# Substitutions at a nanobody interface with a Paramecium peptidyl-prolyl isomerase

Target, peptidyl-prolyl cis-trans isomerase from Paramecium primaurelia: MANVFFDVQFGGDAPKKIVFKLYDDVVPKTAANFRELATGSRGFGYKGSVFHRVITDFMAQGGDFTNFNGTGGKSIYGEKFADENFKLKHTKPALLSMANAGPNTNGSQFFITFVPCPWLDGKHVVFGEVVDGFDTLELFKKNSSQQGKPKTTIKIVDSGVV

Starting binder, a nanobody (VHH): EVQLVESGGGLVQPGGSLRLSCAASGFTFDFNDYIGWVRRAPGKGEELVARIMPIIGRTYYADSVKGRFTISADISKNTAYLQMNSLRVEDTAVYYCARSRYLTLDVDDYDIWGQGTLVTVSS

Folding the sequences together gives this model.
């Protein structure tokens, strides 16, 4: 299945690319949601949205394209969908995982790990990983903060499949 | 029912200590939660004095309380704590425990509030 890219703009700088492989074989429903939101095939998605919460030594969170602050977003299946499975664990940096508000509340919000996050295993569905643009991932870390407000605006200015 | 319940307030002399507790029920601290202590003195606005992300232990302190107050959380007890040391008369206030799922330190972004516990610092 095609990899997903974001072109990410940090403040007013030229956009930087990051590329994700999705684990379609393990979590096909979760992967399809992310890919279709990246392409905007349903008429809504990640293009123009921000990473609103980027926490030092933890993760970068985004995907709230309705409210831009962590309270919103929706999936291609409706408002929320079930946790597909917890077969994959938060074992390393640079993983994609679904943000949620408790069991079976997946929408569109996701996070990219900066470190292993074993305390999230069994609670958040891991569905992909960064495969290119590790310099872009370093910019996420550089713009992280202790409380999670990014040091500059971090915006997805384009997204799709590679 | 979602609740935050404070305890531990009281009367204390300047230089003394108190420990406030905030027990959460109806929800379990998770990935999204910030738990804060907000104080309100008579005739003054609300001040966020301390905040914690319970899941990872990350903290914030207002300049007015740095070095004197310590916020902590015990996930197994679903409870947050505020240890207040070297108390001053100006720390006299009603102390509220509150939950936010927003990044801002703005008290308007807290959606669950406790009833408050009075702390009086006086000779």

The site on the target includes strand residues Arg53, Ile55, Phe58, Met59, Gln61 and Phe111, helical residues Trp119 and Leu120, and loops bearing Thr71, Asn100, His124 and Ser145 to Lys149. Numbering is sequential along each chain and follows no antibody scheme.

All structures and outcomes are computed predictions, untested by experiment. Each variant is compared with the template, the best design up to that point.

## CDR2 and the target's Gln146–Gln147 loop

Predicted affinity with p.Arg58His shows no real departure from the template. Like arginine, histidine hydrogen-bonds to target Gln146, although a bond to the target's Thr56 backbone gives way to packing. Binder Tyr34 and Leu103 lose their contacts with target Arg53 at no evident net cost. Arginine is retained.

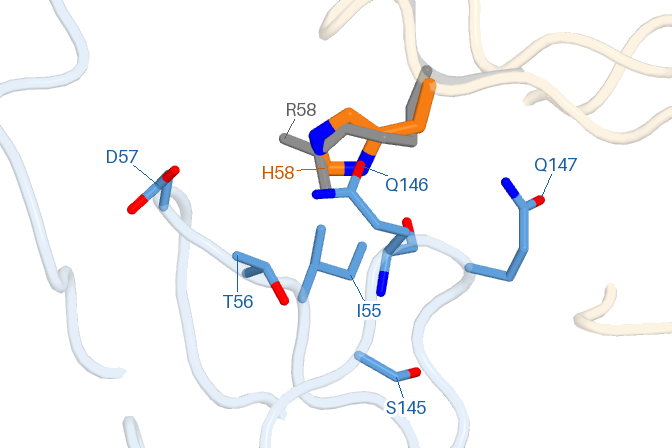
Close-up of p.Arg58His, with the old side chain gray, the new one orange, and target residues including Thr56, Gln146 and Gln147 blue. Only one of the repeated predictions is pictured each time, with dashes for its possible hydrogen bonds; the discussion ignores those that don't recur across predictions.

Applied to this binder, p.Arg51His is predicted to be detrimental. Arginine hydrogen-bonds to target Gln147, whereas histidine only grazes it, probably because it is too short. Binder Phe31, Ile56 and Arg58 also lose some packing.

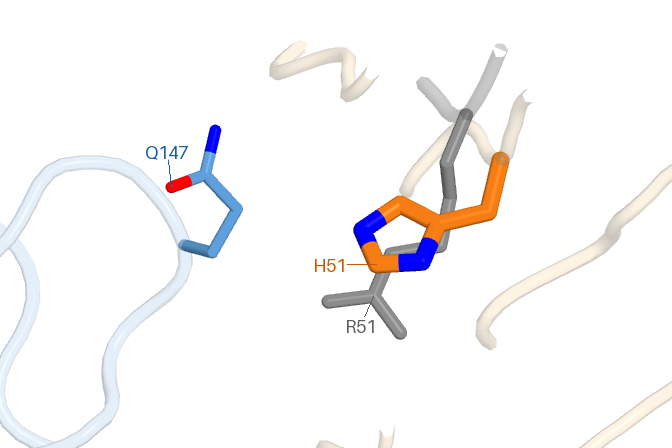
The p.Arg51His substitution beside target Gln147.

## The hydrophobic pocket and its rim

With p.Phe31Ile, modelled binding deteriorates. The backbone hydrogen bond to target Arg53 persists, as does packing against target Phe58, Phe111 and His124, but contacts with Met59, Gln61 and Leu120 disappear. Isoleucine branches close to the backbone, and this shape may matter more in the pocket than its smaller size.

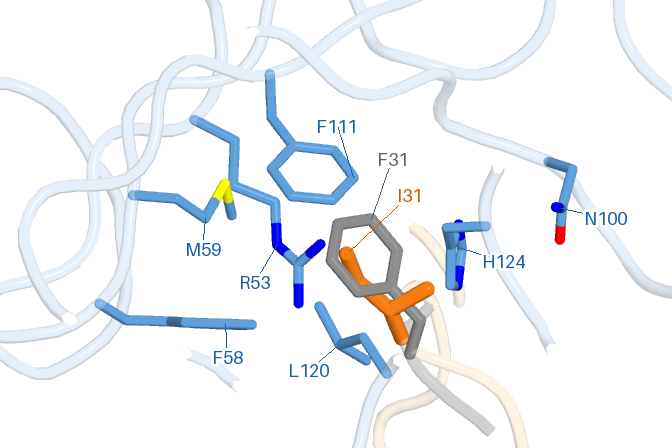
The p.Phe31Ile substitution among target Phe58, Met59, Phe111, Leu120 and His124.

The substitution p.Asn32Ala is made, and the predicted outcome is a decline in binding. Alanine rests against target Ala101 but cannot replace asparagine's hydrogen bond to the target's Asn100 backbone. Binder Phe31 and Tyr34 also lose contacts, suggesting that this bond helps position CDR1.

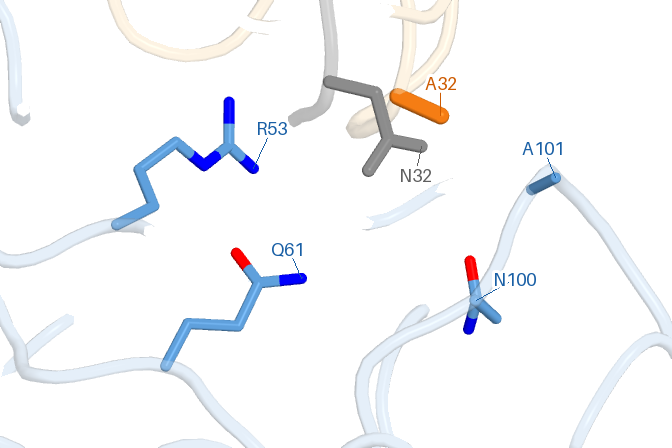
The p.Asn32Ala substitution with target Arg53, Gln61, Asn100 and Ala101.

Computed affinity with p.Ile55Trp probably declines from the template. The binder's isoleucine only brushes target Trp119, while tryptophan lies against target Trp119, Leu120 and His124. Binder Tyr34, however, loses its hydrogen bond to target Arg53, which may offset the added packing.

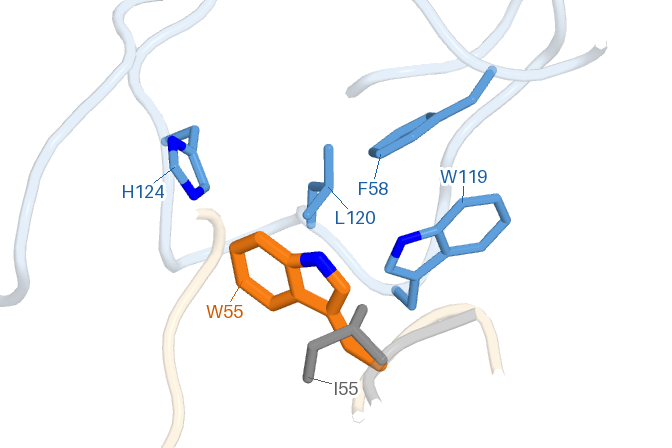
The p.Ile55Trp substitution near target Phe58, Trp119, Leu120 and His124.

In this binder, p.Ile56Leu is predicted to be neutral. Both isomers offer a nonpolar surface to the rings of target Phe58 and Trp119, and binder Met53 loses contact with target Gln147 without apparent penalty. The template keeps isoleucine.

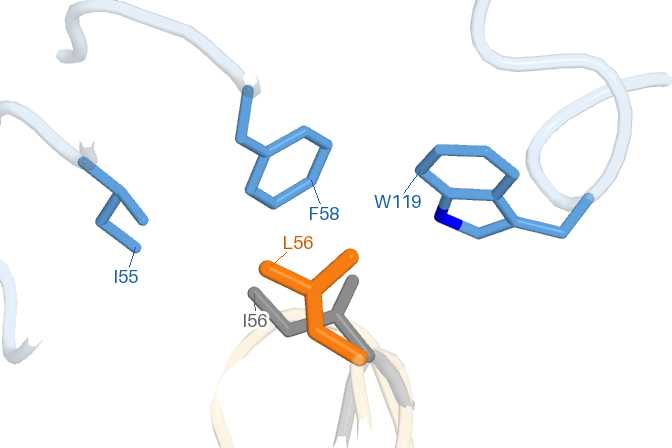
The p.Ile56Leu substitution beside target Ile55, Phe58 and Trp119.

## The surface between target Arg53 and Lys149

With p.Arg58Tyr, predicted binding deteriorates sharply. Arginine hydrogen-bonds to target Gln146 and the Thr56 backbone, but the variant cannot be placed reliably on the target, so its contacts are uninterpretable. Since histidine is tolerated, tyrosine's larger ring may be a poor fit for this polar edge.

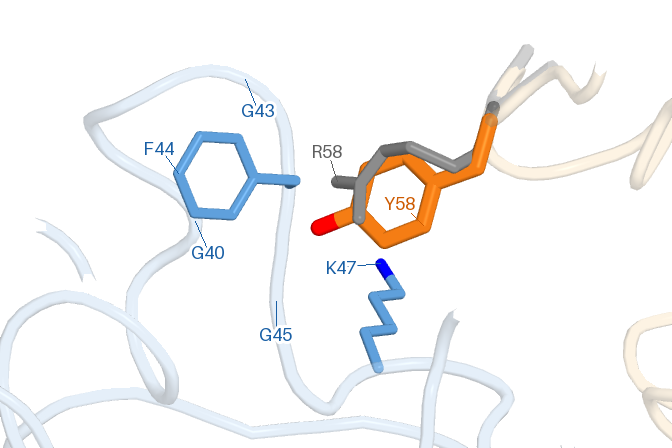
The p.Arg58Tyr substitution, with the old binder laid onto the new pose near target Gly40, Phe44 and Lys47.

The binder receives p.Met53Asn, and the expected result is a large decline in binding. Methionine lies against target Ile55 and Gln147, whereas the variant yields no dependable arrangement of the complex. A short polar amide is plausibly a poor partner for the target's isoleucine.

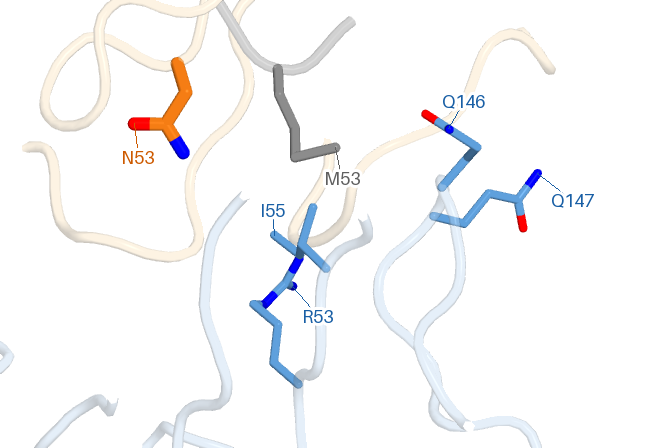
The p.Met53Asn substitution with target Arg53, Ile55, Gln146 and Gln147.

Predicted affinity with p.Tyr34Glu falls below the template's. Tyrosine hydrogen-bonds to both target Arg53 and the Gln147 backbone, while glutamate forms only a salt bridge with Arg53. Binder Phe31 loses some pocket packing, and binder Asn32 its bond to target Asn100. Charge pairing apparently does not compensate for tyrosine's span across the site.

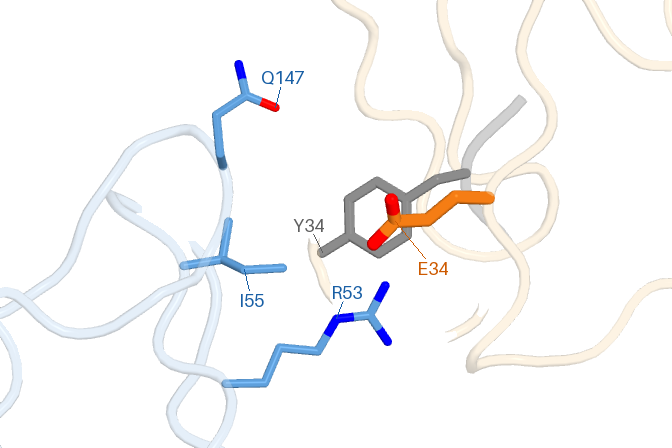
The p.Tyr34Glu substitution with target Arg53, Ile55 and Gln147.

Applied to the still unchanged template, p.Leu103Phe is predicted to be slightly beneficial. Leucine contacts target Arg53 and Gly148, whereas phenylalanine lies along Gly148 and Lys149. Fuller coverage of this loop may outweigh the packing lost by binder Ile56 and Arg58. This variant becomes the template.

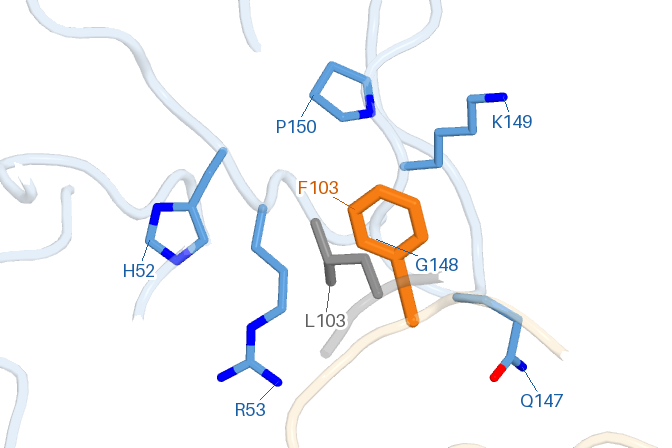
The p.Leu103Phe substitution near target Arg53, Gly148, Lys149 and Pro150.

## CDR1 at the pocket

With p.Phe31Leu, modelled binding holds steady. Leucine keeps the backbone bond to target Arg53 but, like isoleucine, packs against only target Phe58, Phe111 and His124. Pocket contacts therefore do not explain their different outcomes. Leucine's more distant branch point may help, as may contacts regained by binder Ile56 and Arg58, although the templates also differ. The substitution is not retained.

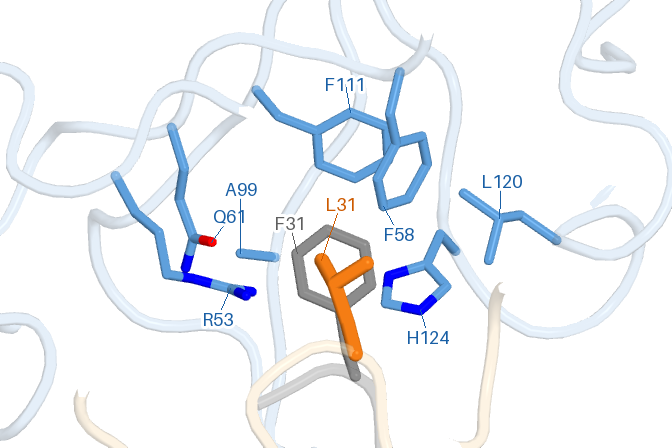
The p.Phe31Leu substitution among target Arg53, Phe58, Phe111 and His124.

The substitution p.Asn32Tyr is made, and the computed outcome is a steep decline in binding. The ring settles against target Ala99, Asn100 and Ala101, replacing hydrogen bonds to target Gln61 and the Asn100 backbone. Binder Tyr34 and Thr59 both lose their bonds to target Gln147, suggesting that the added bulk displaces the binder.

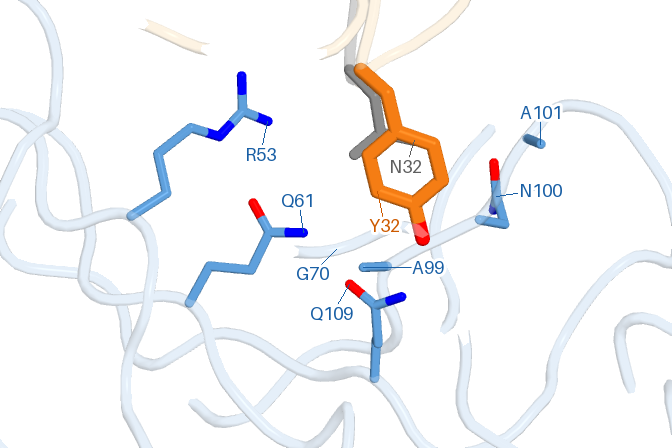
The p.Asn32Tyr substitution beside target Gln61, Ala99, Asn100 and Ala101.

Predicted affinity with p.Phe31Met improves over the template. Methionine retains the backbone bond to target Arg53 and packs against target Phe58, Phe111 and His124, as well as Met59, which both branched residues miss. It touches less of the pocket than phenylalanine, but binder Ile55 and Ile56 now meet target Trp119, and binder Arg58 bonds to the target's Gln146 backbone. A flexible, unbranched chain may occupy the pocket while letting CDR2 settle. The substitution is carried forward.

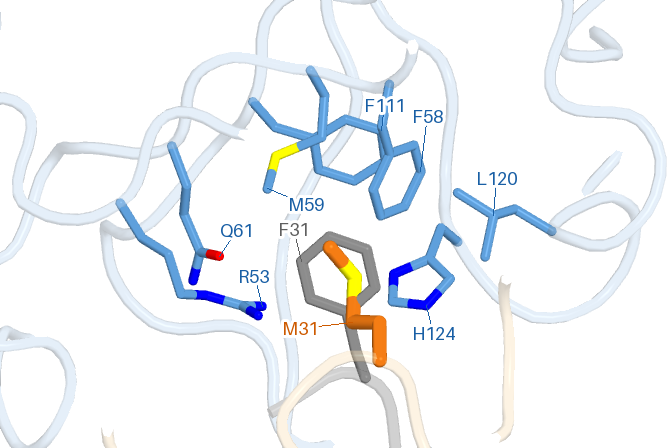
The p.Phe31Met substitution among target Arg53, Phe58, Met59, Phe111 and His124.

## Contacts flanking the pocket

In this template, p.Met53Leu is predicted to be detrimental to binding. Methionine packs against target Ile55, which leucine scarcely reaches, and binder Phe103 loses contact with target Pro150. Taken with the asparagine variant, this suggests that the position needs length as well as nonpolar character.

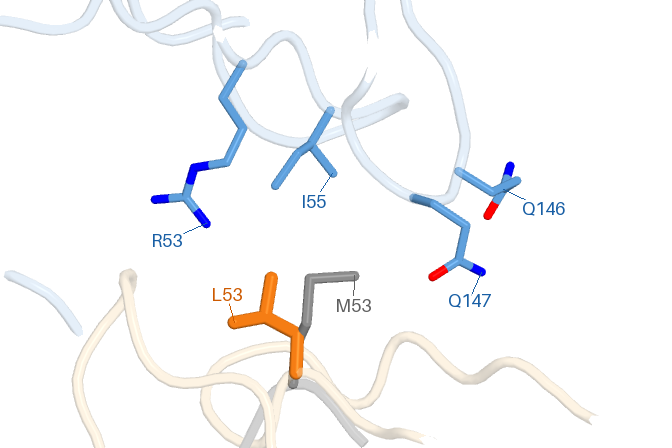
The p.Met53Leu substitution near target Arg53, Ile55, Gln146 and Gln147.

With p.Phe103Gln, modelled binding improves slightly. In the current template, phenylalanine touches target Arg53 and Gln147 through Pro150. Glutamine keeps the contacts with Arg53, Gly148 and Lys149 and adds a hydrogen bond to the target's His52 backbone, which plausibly repays the lost packing. This variant becomes the template.

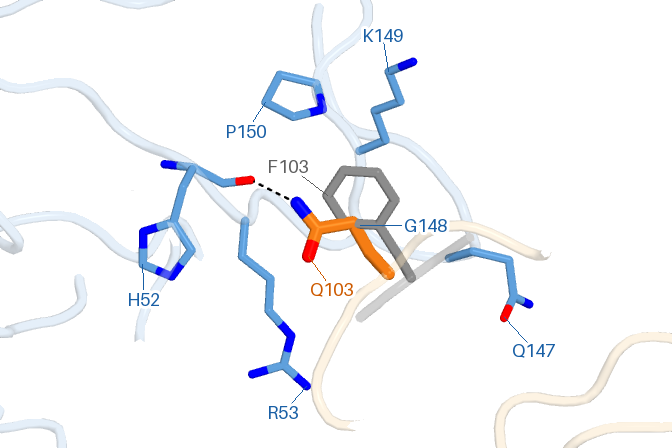
The p.Phe103Gln substitution with target His52, Arg53, Gly148 and Lys149.

The binder receives p.Asn32Gln, and the predicted result is weaker binding. The longer side chain hydrogen-bonds to target Arg53 and Gln61 instead of the Asn100 backbone. Alanine and tyrosine also forfeit that backbone bond, so its geometry seems more important than simply having an amide here.

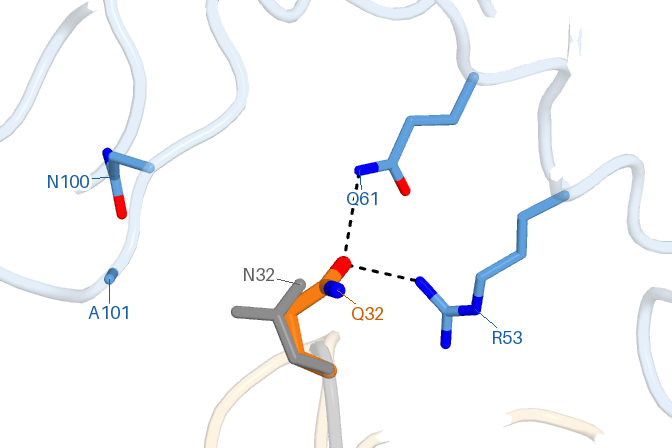
The p.Asn32Gln substitution with target Arg53, Gln61, Asn100 and Ala101.

Computed affinity with p.Tyr102Leu falls far below the template's. Tyrosine rests on target Asn69 and Thr71, with which leucine makes only marginal contact. Binder Tyr34, Met53 and Arg58 also lose contacts, so the ring may help hold the whole nanobody in its orientation.

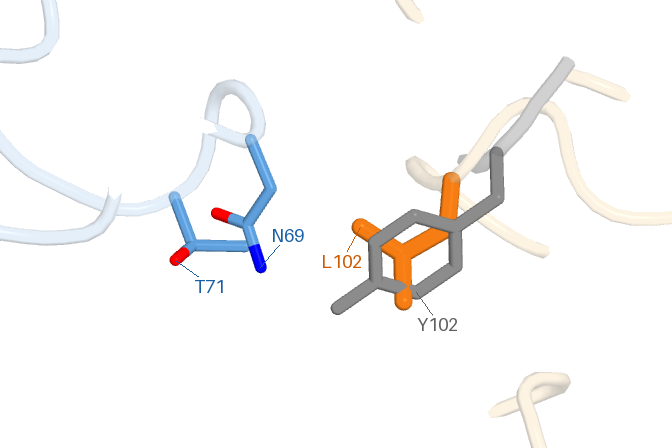
The p.Tyr102Leu substitution beside target Asn69 and Thr71.

## The assembled interface

The best design overall carries p.Phe31Met and p.Leu103Gln, the latter by way of phenylalanine. It is predicted to bind far better than the starting nanobody, and its interface is modelled with confidence.

Final binder: EVQLVESGGGLVQPGGSLRLSCAASGFTFDMNDYIGWVRRAPGKGEELVARIMPIIGRTYYADSVKGRFTISADISKNTAYLQMNSLRVEDTAVYYCARSRYQTLDVDDYDIWGQGTLVTVSS

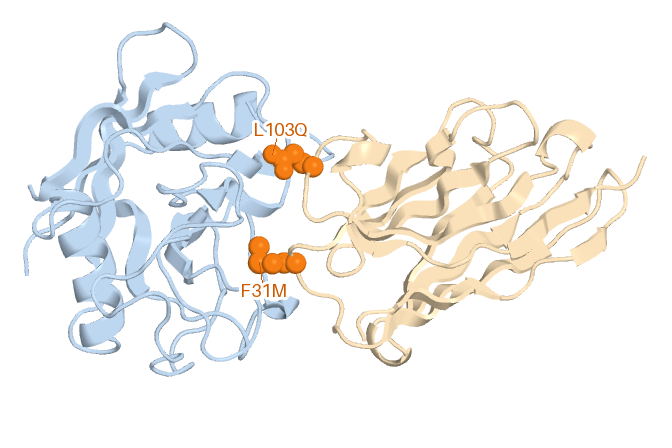
The final complex, with the target pale blue, the binder pale orange and side chains that differ from the start as orange spheres.

The predictions favor a flexible hydrophobic residue in the target's pocket, surrounded by well-placed hydrogen bonds. In CDR1, this means methionine at 31 against target Phe58, Met59, Phe111, Leu120 and His124, asparagine at 32 for the target's Asn100 backbone, and tyrosine at 34 linking target Arg53 and Gln147.

In CDR2, they favor a long hydrogen-bond donor at 51 for target Gln147, methionine at 53 for target Ile55, isoleucine or leucine at 56 for target Phe58 and Trp119, and arginine or histidine at 58 for target Gln146. In CDR3, they favor tyrosine at 102 against target Asn69 and Thr71 and, more mildly, glutamine at 103 for the target's His52 backbone.

The largest predicted penalties come from tyrosine at binder position 32 or 58, asparagine at 53 and leucine at 102. Also disfavored are isoleucine at 31, alanine or glutamine at 32, glutamate at 34, histidine at 51, leucine at 53 and probably tryptophan at 55. Several of these make new contacts, so any local gain is best weighed against the hydrogen bonds and packing it displaces.